Engineer: The target is the carboxypeptidase regulatory-like domain-containing protein from Blastopirellula.

Target sequence: MPKTNFTNRKPLCSAARSSLWVCGLLAFAGCGGSTYDVAPVKGQVTLDGEPIPQTSVMFLPDSGRPAVAITDEQGNYELAYTRDSRGAPPGIYRVEISTAALLSFPKPSDEKFPARYNTETELVYEVKDEINLIDFHLQKK

Starting minibinder sequence: DRAVRRRYLNFLRRYLRHMRRQIRNGPRRSPGEQREAIEDLYYIMSRRVGPIDEREFLRLAEALA

This is the structural model for those sequences.
């Protein structure tokens, strides 16, 4: 079932605030943090068929902050956008996938992925306004 | 210890480089918007790589900005 309501408007907390004189006794805790309209993005990262754990996944937009993830022991990832939002806003992204990005003092051999997947990334993906299952089955050669 | 604190240095550098590139190429961003993004990154990272001292993370982010 497609999520046709994923673009649900940020409800302004003010809808409940229009009668603020009486509600002043209830004290409005301001809406904490920013909310974003994000679409879920998850999948698996493999290199020559092998799931690669502890791999940085960054979705880089033309504007706005990156959406980021780190793969688990099975090579699976789920993007996070804020502390409370998982996914990325719909749009076109360049994607960087790297093992060395998570190391303090990487040596060249610490990077398992060719440069075409990170520093010179050729990965371009669309995040759609739906649940996005995006696997990165990458090749060393 | 210091080695643990530097664990994410390259990841933080890549993230901040992208944010800076957008500032150069787009509308001016407020300092509050950038700080919020860095704070969110702290919480995202701490869930995946273990507890990190927030003050130390913010100092590293500020030094790299």
């Amino acid at each position: 079932m497609p999520k046709t309501n994923f673009t649900n408007r940020k409800p302004l907390c003010s809808a409940a605030r229009s009668s603020l004189w009486v509600c002043g006794l209830l004290a409005f805790a301001g809406c904490g943090g920013s909310t974003y309209d994000v679409a879920p993005v998850k999948g698996q990262v493999t290199l020559d068929g092998e799931p690669i754990p502890q791999t940085s996944v960054m979705f880089l937009p033309d504007s706005g902050r990156p959406a980021v993830a780190i793969t688990d022991e099975q090579g699976n990832y789920e993007l996070a956008y804020t502390r409370d939002s998982r996914g990325a806003p719909p749009g076109i992204y360049r994607v960087e996938i790297s093992t060395a990005a998570l190391l303090s003092f990487p040596k060249p051999s610490d990077e398992k992925f060719p440069a075409r997947y990170n520093t010179e990334t050729e990965l371009v993906y669309e995040v759609k306004d739906e649940i996005n299952l995006i696997d990165f089955h990458l090749q060393k050669k | 210890d210091r080695a643990v604190r530097r664990r994410y240095l390259n990841f933080l550098r890549r993230y901040l480089r992208h944010m800076r590139r957008q500032i150069r190429n787009g509308p001016r961003r407020s300092p509050g918007e950038q700080r919020e993004a860095i704070e969110d990154l702290y919480y995202i990272m701490s869930r995946r790589v273990g507890p990190i001292d927030e003050r130390e993370f913010l100092r590293l982010a500020e030094a790299l900005a």

Analyst: All the structures and changes in binding here are predictions, not measurements.

Engineer: Suppose the first round changes the binder's Y to D at position 43. What happens to binding?

Analyst: It is predicted to improve, and the replacement is kept. Both side chains sit on helix 2 against the target's R83. A small acidic group may suit that positive neighbour better than a bulky ring, though no salt bridge appears in this model.

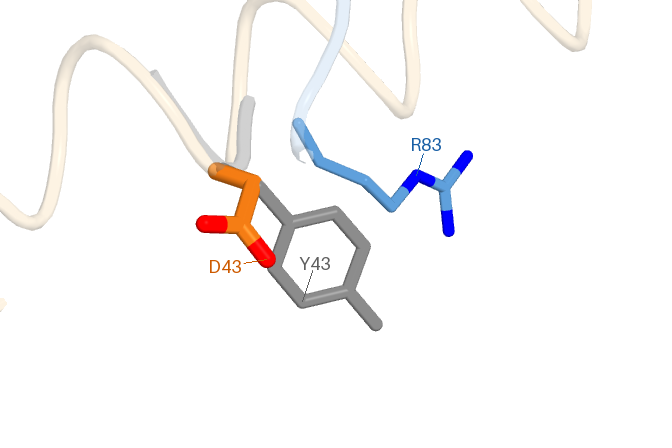
Y to D at position 43 beside target R83, with the old side chain gray, the new one orange and the target blue. Only one of the repeated predictions is pictured each time, with dashes for its possible hydrogen bonds; the text goes by what most predictions agree on, which may be fewer bonds.

Engineer: Take N to V at position 10, R to L at position 47 and R to Q at position 48 together. Better, worse or equivalent?

Analyst: Predicted to be far worse than the best design so far. On helix 1, V10 lies against target L102 but lacks N10's hydrogen bond to the target's A100 backbone. Binder R6, R7 and F11 lose backbone hydrogen bonds too. In the loop after helix 2, L47 has no stable partner, while Q48 preserves the bond to target I70. The helix 1 losses may be responsible, but no replacement is isolated.

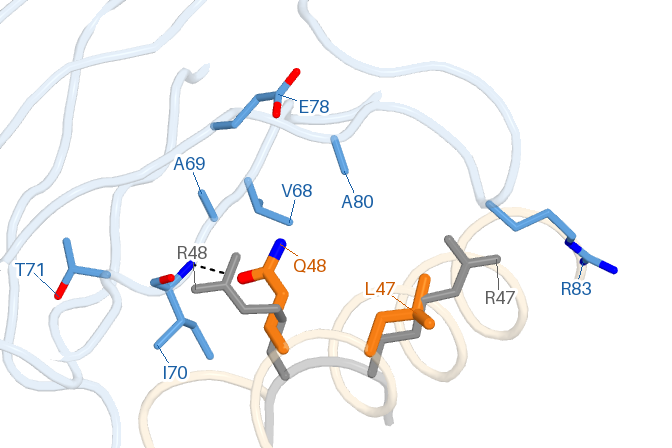
R to Q at position 48 and R to L at position 47, near target A69, I70 and R83.

Engineer: Could Q to H at position 22 strengthen binding?

Analyst: No, it is predicted to weaken binding sharply. Q22, on helix 1, hydrogen bonds to the target backbone at P61 and G64 and lies along D62 to G64. Histidine only grazes G64, suggesting that this target loop needs the reach of glutamine's flexible amide.

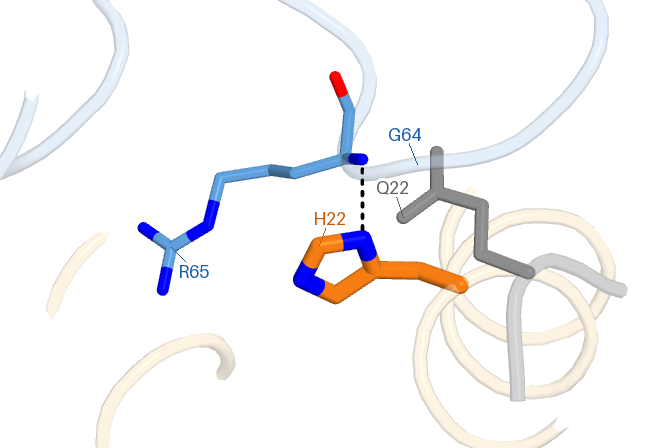
Q to H at position 22 near target G64 and R65, with the old binder overlaid on the new pose.

Engineer: What if helix 2 takes E to I at position 39?

Analyst: Binding is expected to weaken greatly. E39 forms a salt bridge with target R83, which isoleucine hardly reaches, and binder I44 loses contact with target T82. Removing the charge pair plausibly loosens this helix.

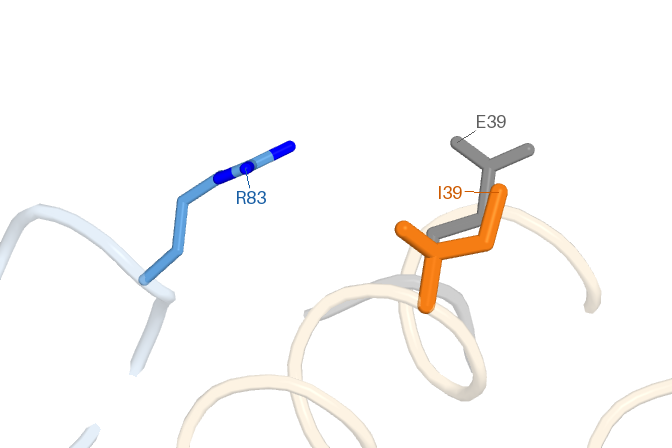
E to I at position 39 beside target R83.

Engineer: How does R to E at position 48 compare?

Analyst: Equivalent in the prediction, so it is not kept. Glutamate still rests on target I70 but drops the hydrogen bond to its backbone, while binder D43 gains a salt bridge with target R83. A positive charge seems unnecessary here.

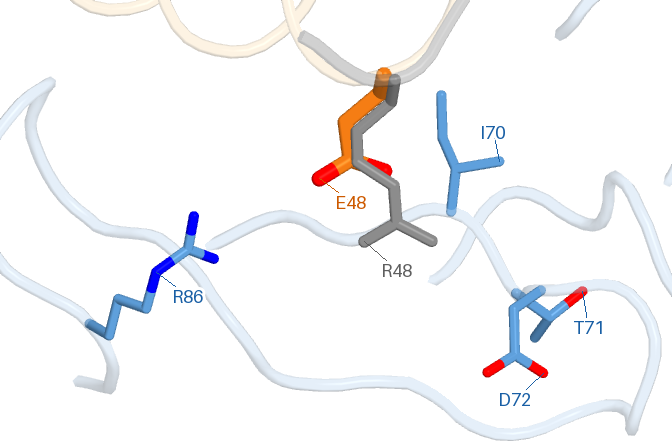
R to E at position 48 near target I70, D72 and R86.

Engineer: Could R to M at position 29, E to D at position 36 and I to T at position 44 help together?

Analyst: No, they are predicted to reduce binding. In the binder's loop, M29 settles against target G64, while D36 stays as peripheral as E36. On helix 2, I44 fits against target A80 and T82, whereas threonine only brushes V68 and A80. That lost packing is a plausible cause, though the three effects cannot be separated.

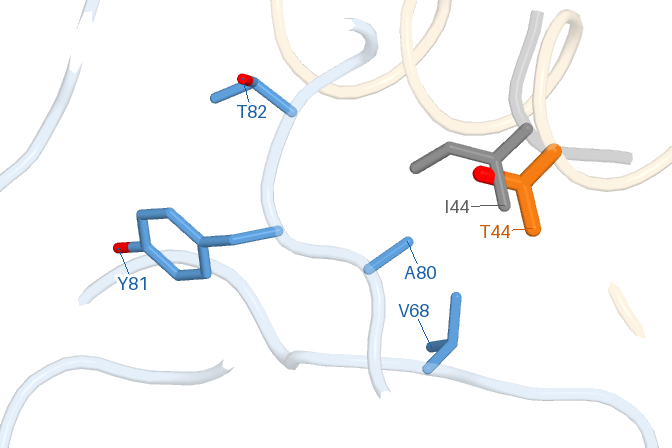
I to T at position 44 near target V68, A80 and T82.

Engineer: Suppose we introduce E to L at position 36 alone.

Analyst: Predicted binding falls steeply. Glutamate skims target Y36, R65 and R83, and leucine skims only R65. Farther away, binder R6 and R7 lose backbone hydrogen bonds with target S104, although others form. An acid may suit the nearby arginines, but such faint contacts hardly explain so large a drop.

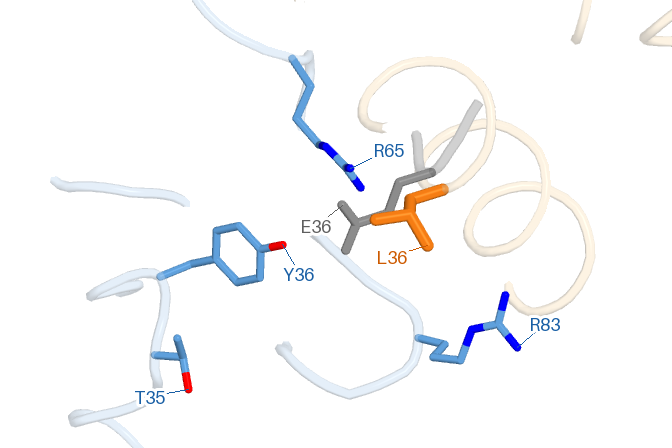
E to L at position 36 near target Y36, R65 and R83.

Engineer: Evaluate I to G at position 44: better, worse or equivalent?

Analyst: Far worse, by prediction. Isoleucine's packing against target A80 and T82 is removed, and the binder can no longer be placed reliably. Glycine has no side chain to cover that surface and may also destabilize helix 2.

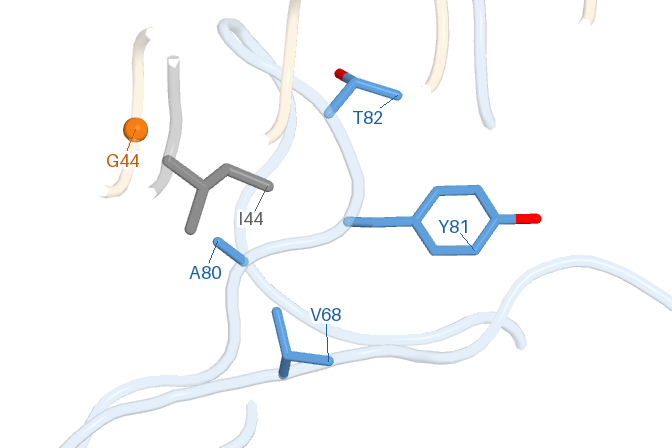
I to G at position 44 near target V68, A80 and T82.

Engineer: Could P to R at position 27 boost binding?

Analyst: Yes, it is expected to, and it joins D43 in the best design so far. Proline, in the loop between the helices, has no lasting target contact. Arginine lies against target S63 and hydrogen bonds to it, which probably helps by extending the interface.

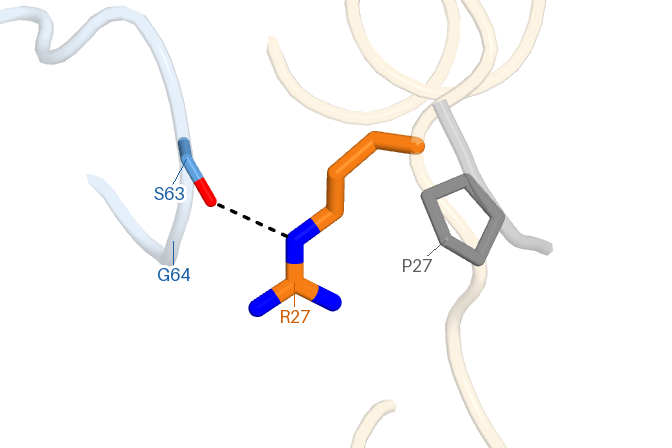
P to R at position 27 near target S63 and G64, with the old binder overlaid on the new pose.

Engineer: What would R to D at position 47 do?

Analyst: Very little in the prediction, so arginine stays in this round. Its hydrogen bond to the target's R83 backbone disappears, and aspartate finds no regular partner. That bond may be dispensable, or offset by binder A3's new contacts with target S104 and F105.

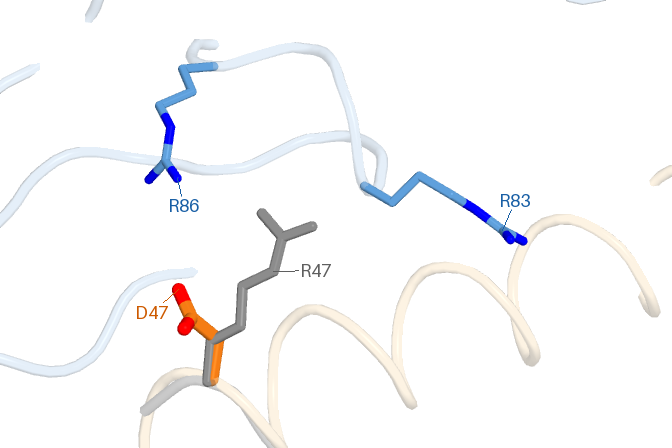
R to D at position 47 near target R83 and R86.

Engineer: Is R to N at position 6 better, worse or equivalent?

Analyst: Predicted to be worse. R6, early in helix 1, has a backbone hydrogen bond with target S104, while asparagine merely rests against it. Binder A3 picks up such a bond, but binder H18 loses its packing with target P61. The contacts give no single clear cause.

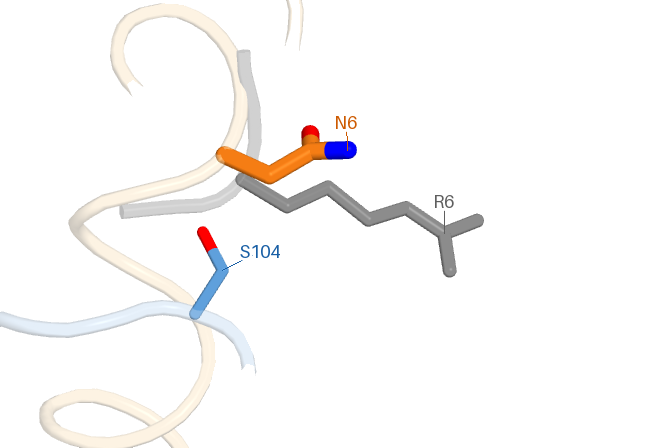
R to N at position 6 beside target S104.

Engineer: Might H to F at position 18 tighten binding?

Analyst: No, the modelled binding weakens. Both rings reach from helix 1 to target L60, P61 and P66, but only histidine can hydrogen bond to the P61 backbone. The site appears to reward a ring with polar atoms.

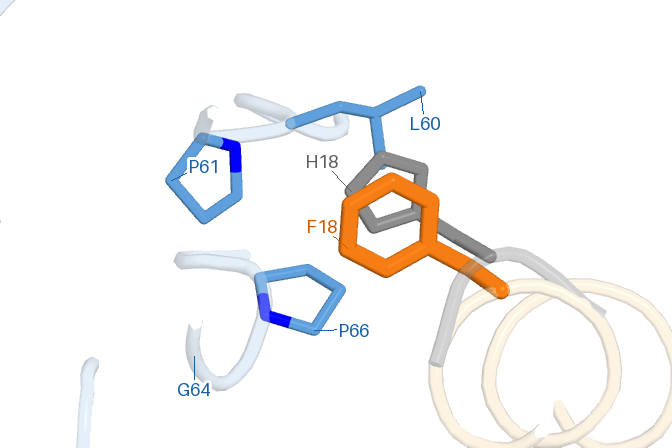
H to F at position 18 among target L60, P61 and P66.

Engineer: Suppose a round combines R to G at position 28, R to D at position 47 and V to L at position 49.

Analyst: Binding is expected to improve, and all three loop replacements carry forward. Position 28 has no settled target contact either way, and D47 gives up the bond to the target's R83 backbone. Valine only grazes target I70 and L102, while the longer leucine packs against L102, as binder R7 now does. Better hydrophobic contact is a reasonable explanation, but leucine's share is not isolated.

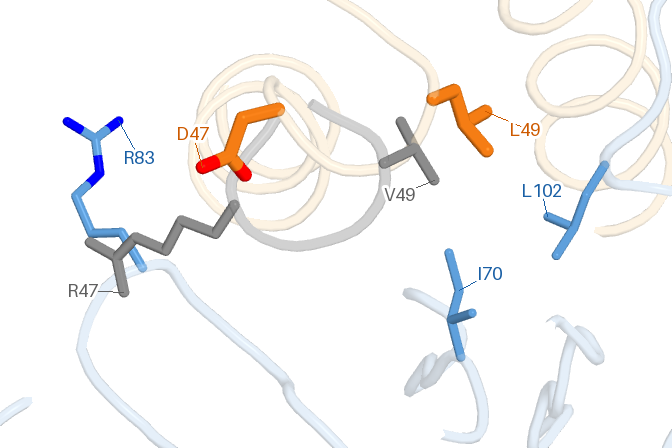
V to L at position 49 and R to D at position 47, near target I70, R83 and L102.

Engineer: How do you rate R to H at position 14?

Analyst: Equivalent, as modelled, and arginine stays. Both residues lean from helix 1 onto target A101, so that contact may matter more than the charge.

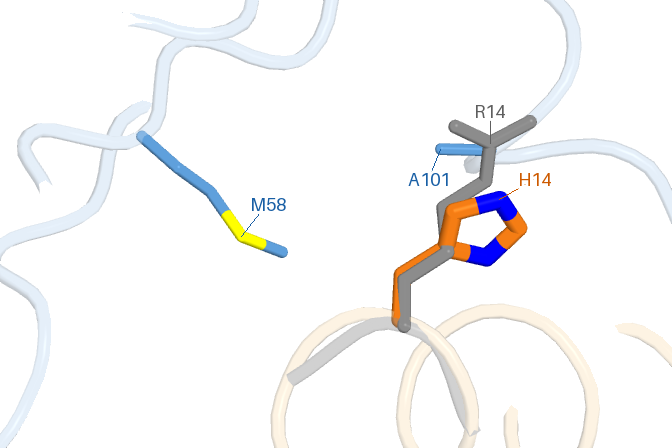
R to H at position 14 near target M58 and A101, with the old binder overlaid on the new pose.

Engineer: Could R to L at position 48 improve binding?

Analyst: No, it is predicted to reduce it. Leucine keeps the contact with target I70 but loses the backbone hydrogen bond. Glutamate loses that bond without penalty, so the cause may instead be lost polarity, or shifts elsewhere, such as binder N10 releasing the target's A100 and A101 backbone.

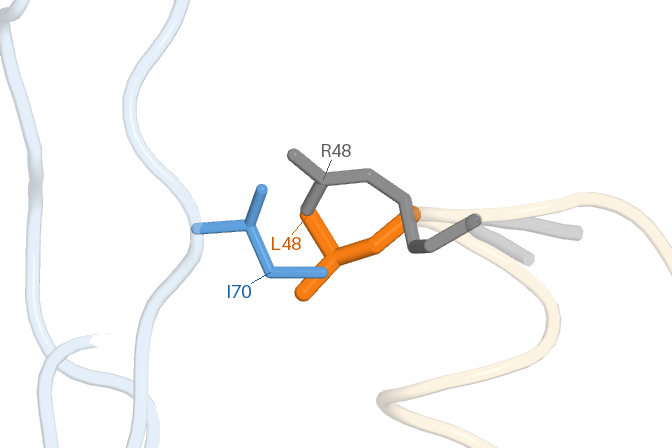
R to L at position 48 beside target I70.

Engineer: What happens with R to S at position 7, Y to K at position 15 and E to G at position 36?

Analyst: Computed binding weakens drastically, and no dependable bound arrangement emerges. Beforehand, binder R7 lies along target L102 to S104, binder Y15 covers target M58, P66 and V68, and binder E36 is marginal. Shortening one side chain, putting charge on a hydrophobic patch and adding glycine to a helix could each contribute.

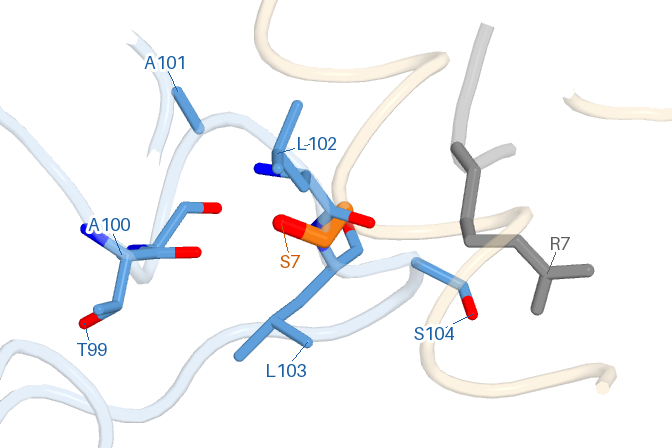
R to S at position 7 near target L102, L103 and S104, with the variant overlaid on the earlier pose.

Engineer: Evaluate D to S at position 43.

Analyst: Predicted to be equivalent, so aspartate remains. In the best design so far it forms a salt bridge with target R83, and serine keeps only the packing. The earlier gain over tyrosine may therefore owe more to small size than to charge.

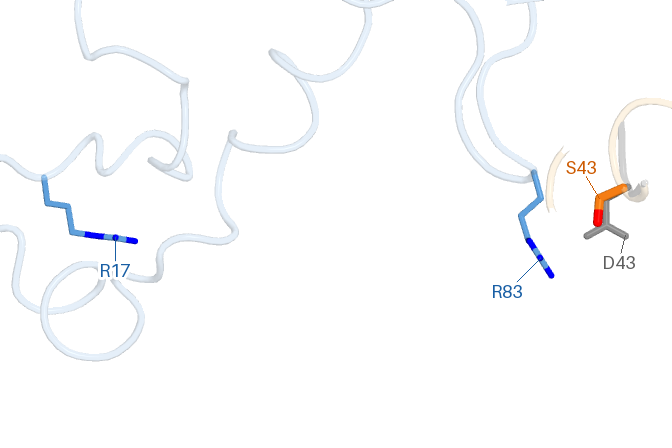
D to S at position 43 near target R17 and R83.

Engineer: Could R to N at position 14, R to K at position 21 and L to V at position 49 boost binding?

Analyst: No, they are expected to lower it. Binder N14 retains only a light touch on target A101 and M58, and K21 leaves a positive charge near target R94. Valine loses the packing against target L102, as does binder R7. That fits a role for leucine at 49, without proving it.

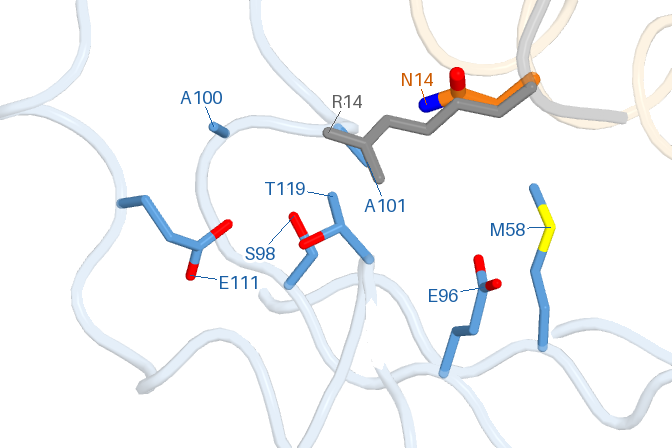
R to N at position 14 near target M58, E96 and A101.

Engineer: Suppose H to F at position 18 goes into the present best design so far.

Analyst: Binding is predicted to weaken greatly. Here histidine touches target L60 and hydrogen bonds to target E96. Phenylalanine covers L60, P61 and P66 but cannot make that bond. It removes a polar interaction in both backgrounds, and extra packing apparently does not compensate.

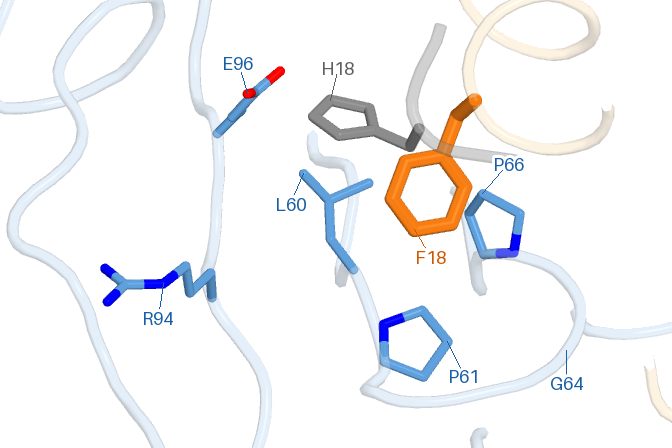
H to F at position 18 among target L60, P61, P66 and E96.

Engineer: Which design is best overall?

Analyst: The one combining Y to D at position 43, P to R at position 27, R to G at position 28, R to D at position 47 and V to L at position 49. It is predicted to bind far better than the start, with a confidently modelled interface.

Final sequence: DRAVRRRYLNFLRRYLRHMRRQIRNGRGRSPGEQREAIEDLYDIMSDRLGPIDEREFLRLAEALA

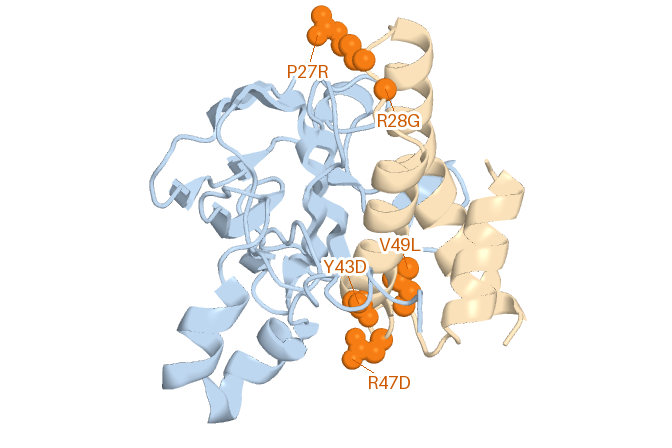
The final complex, with the target pale blue, the binder pale orange and side chains that differ from the start as orange spheres.

Engineer: What does this target want from a binder?

Analyst: On helix 1, the predictions favor aromatic F11 and Y15 over the target's M58 and V68 patch, flanked by hydrogen bonding side chains. Binder N10 meets the target backbone around A101, H18 reaches target E96, and Q22 holds the target backbone at P61 and G64. Long side chains at binder 6 and 7 follow target L102 to F105.

On helix 2, they favor acids facing target R65 and R83, with D40 bridging both and E36 and E39 retained, plus a small polar residue at 43 and isoleucine at 44 against target A80 and T82. In the binder's loops, they favor arginine at 27 beside target S63, a polar residue at 48 and, less certainly, leucine at 49 against target L102.

Binder positions 14 and 47 tolerate some change. The predictions argue against hydrophobic replacements at 18, 36, 39 and 48, histidine at 22, and shorter side chains at 6 and 44.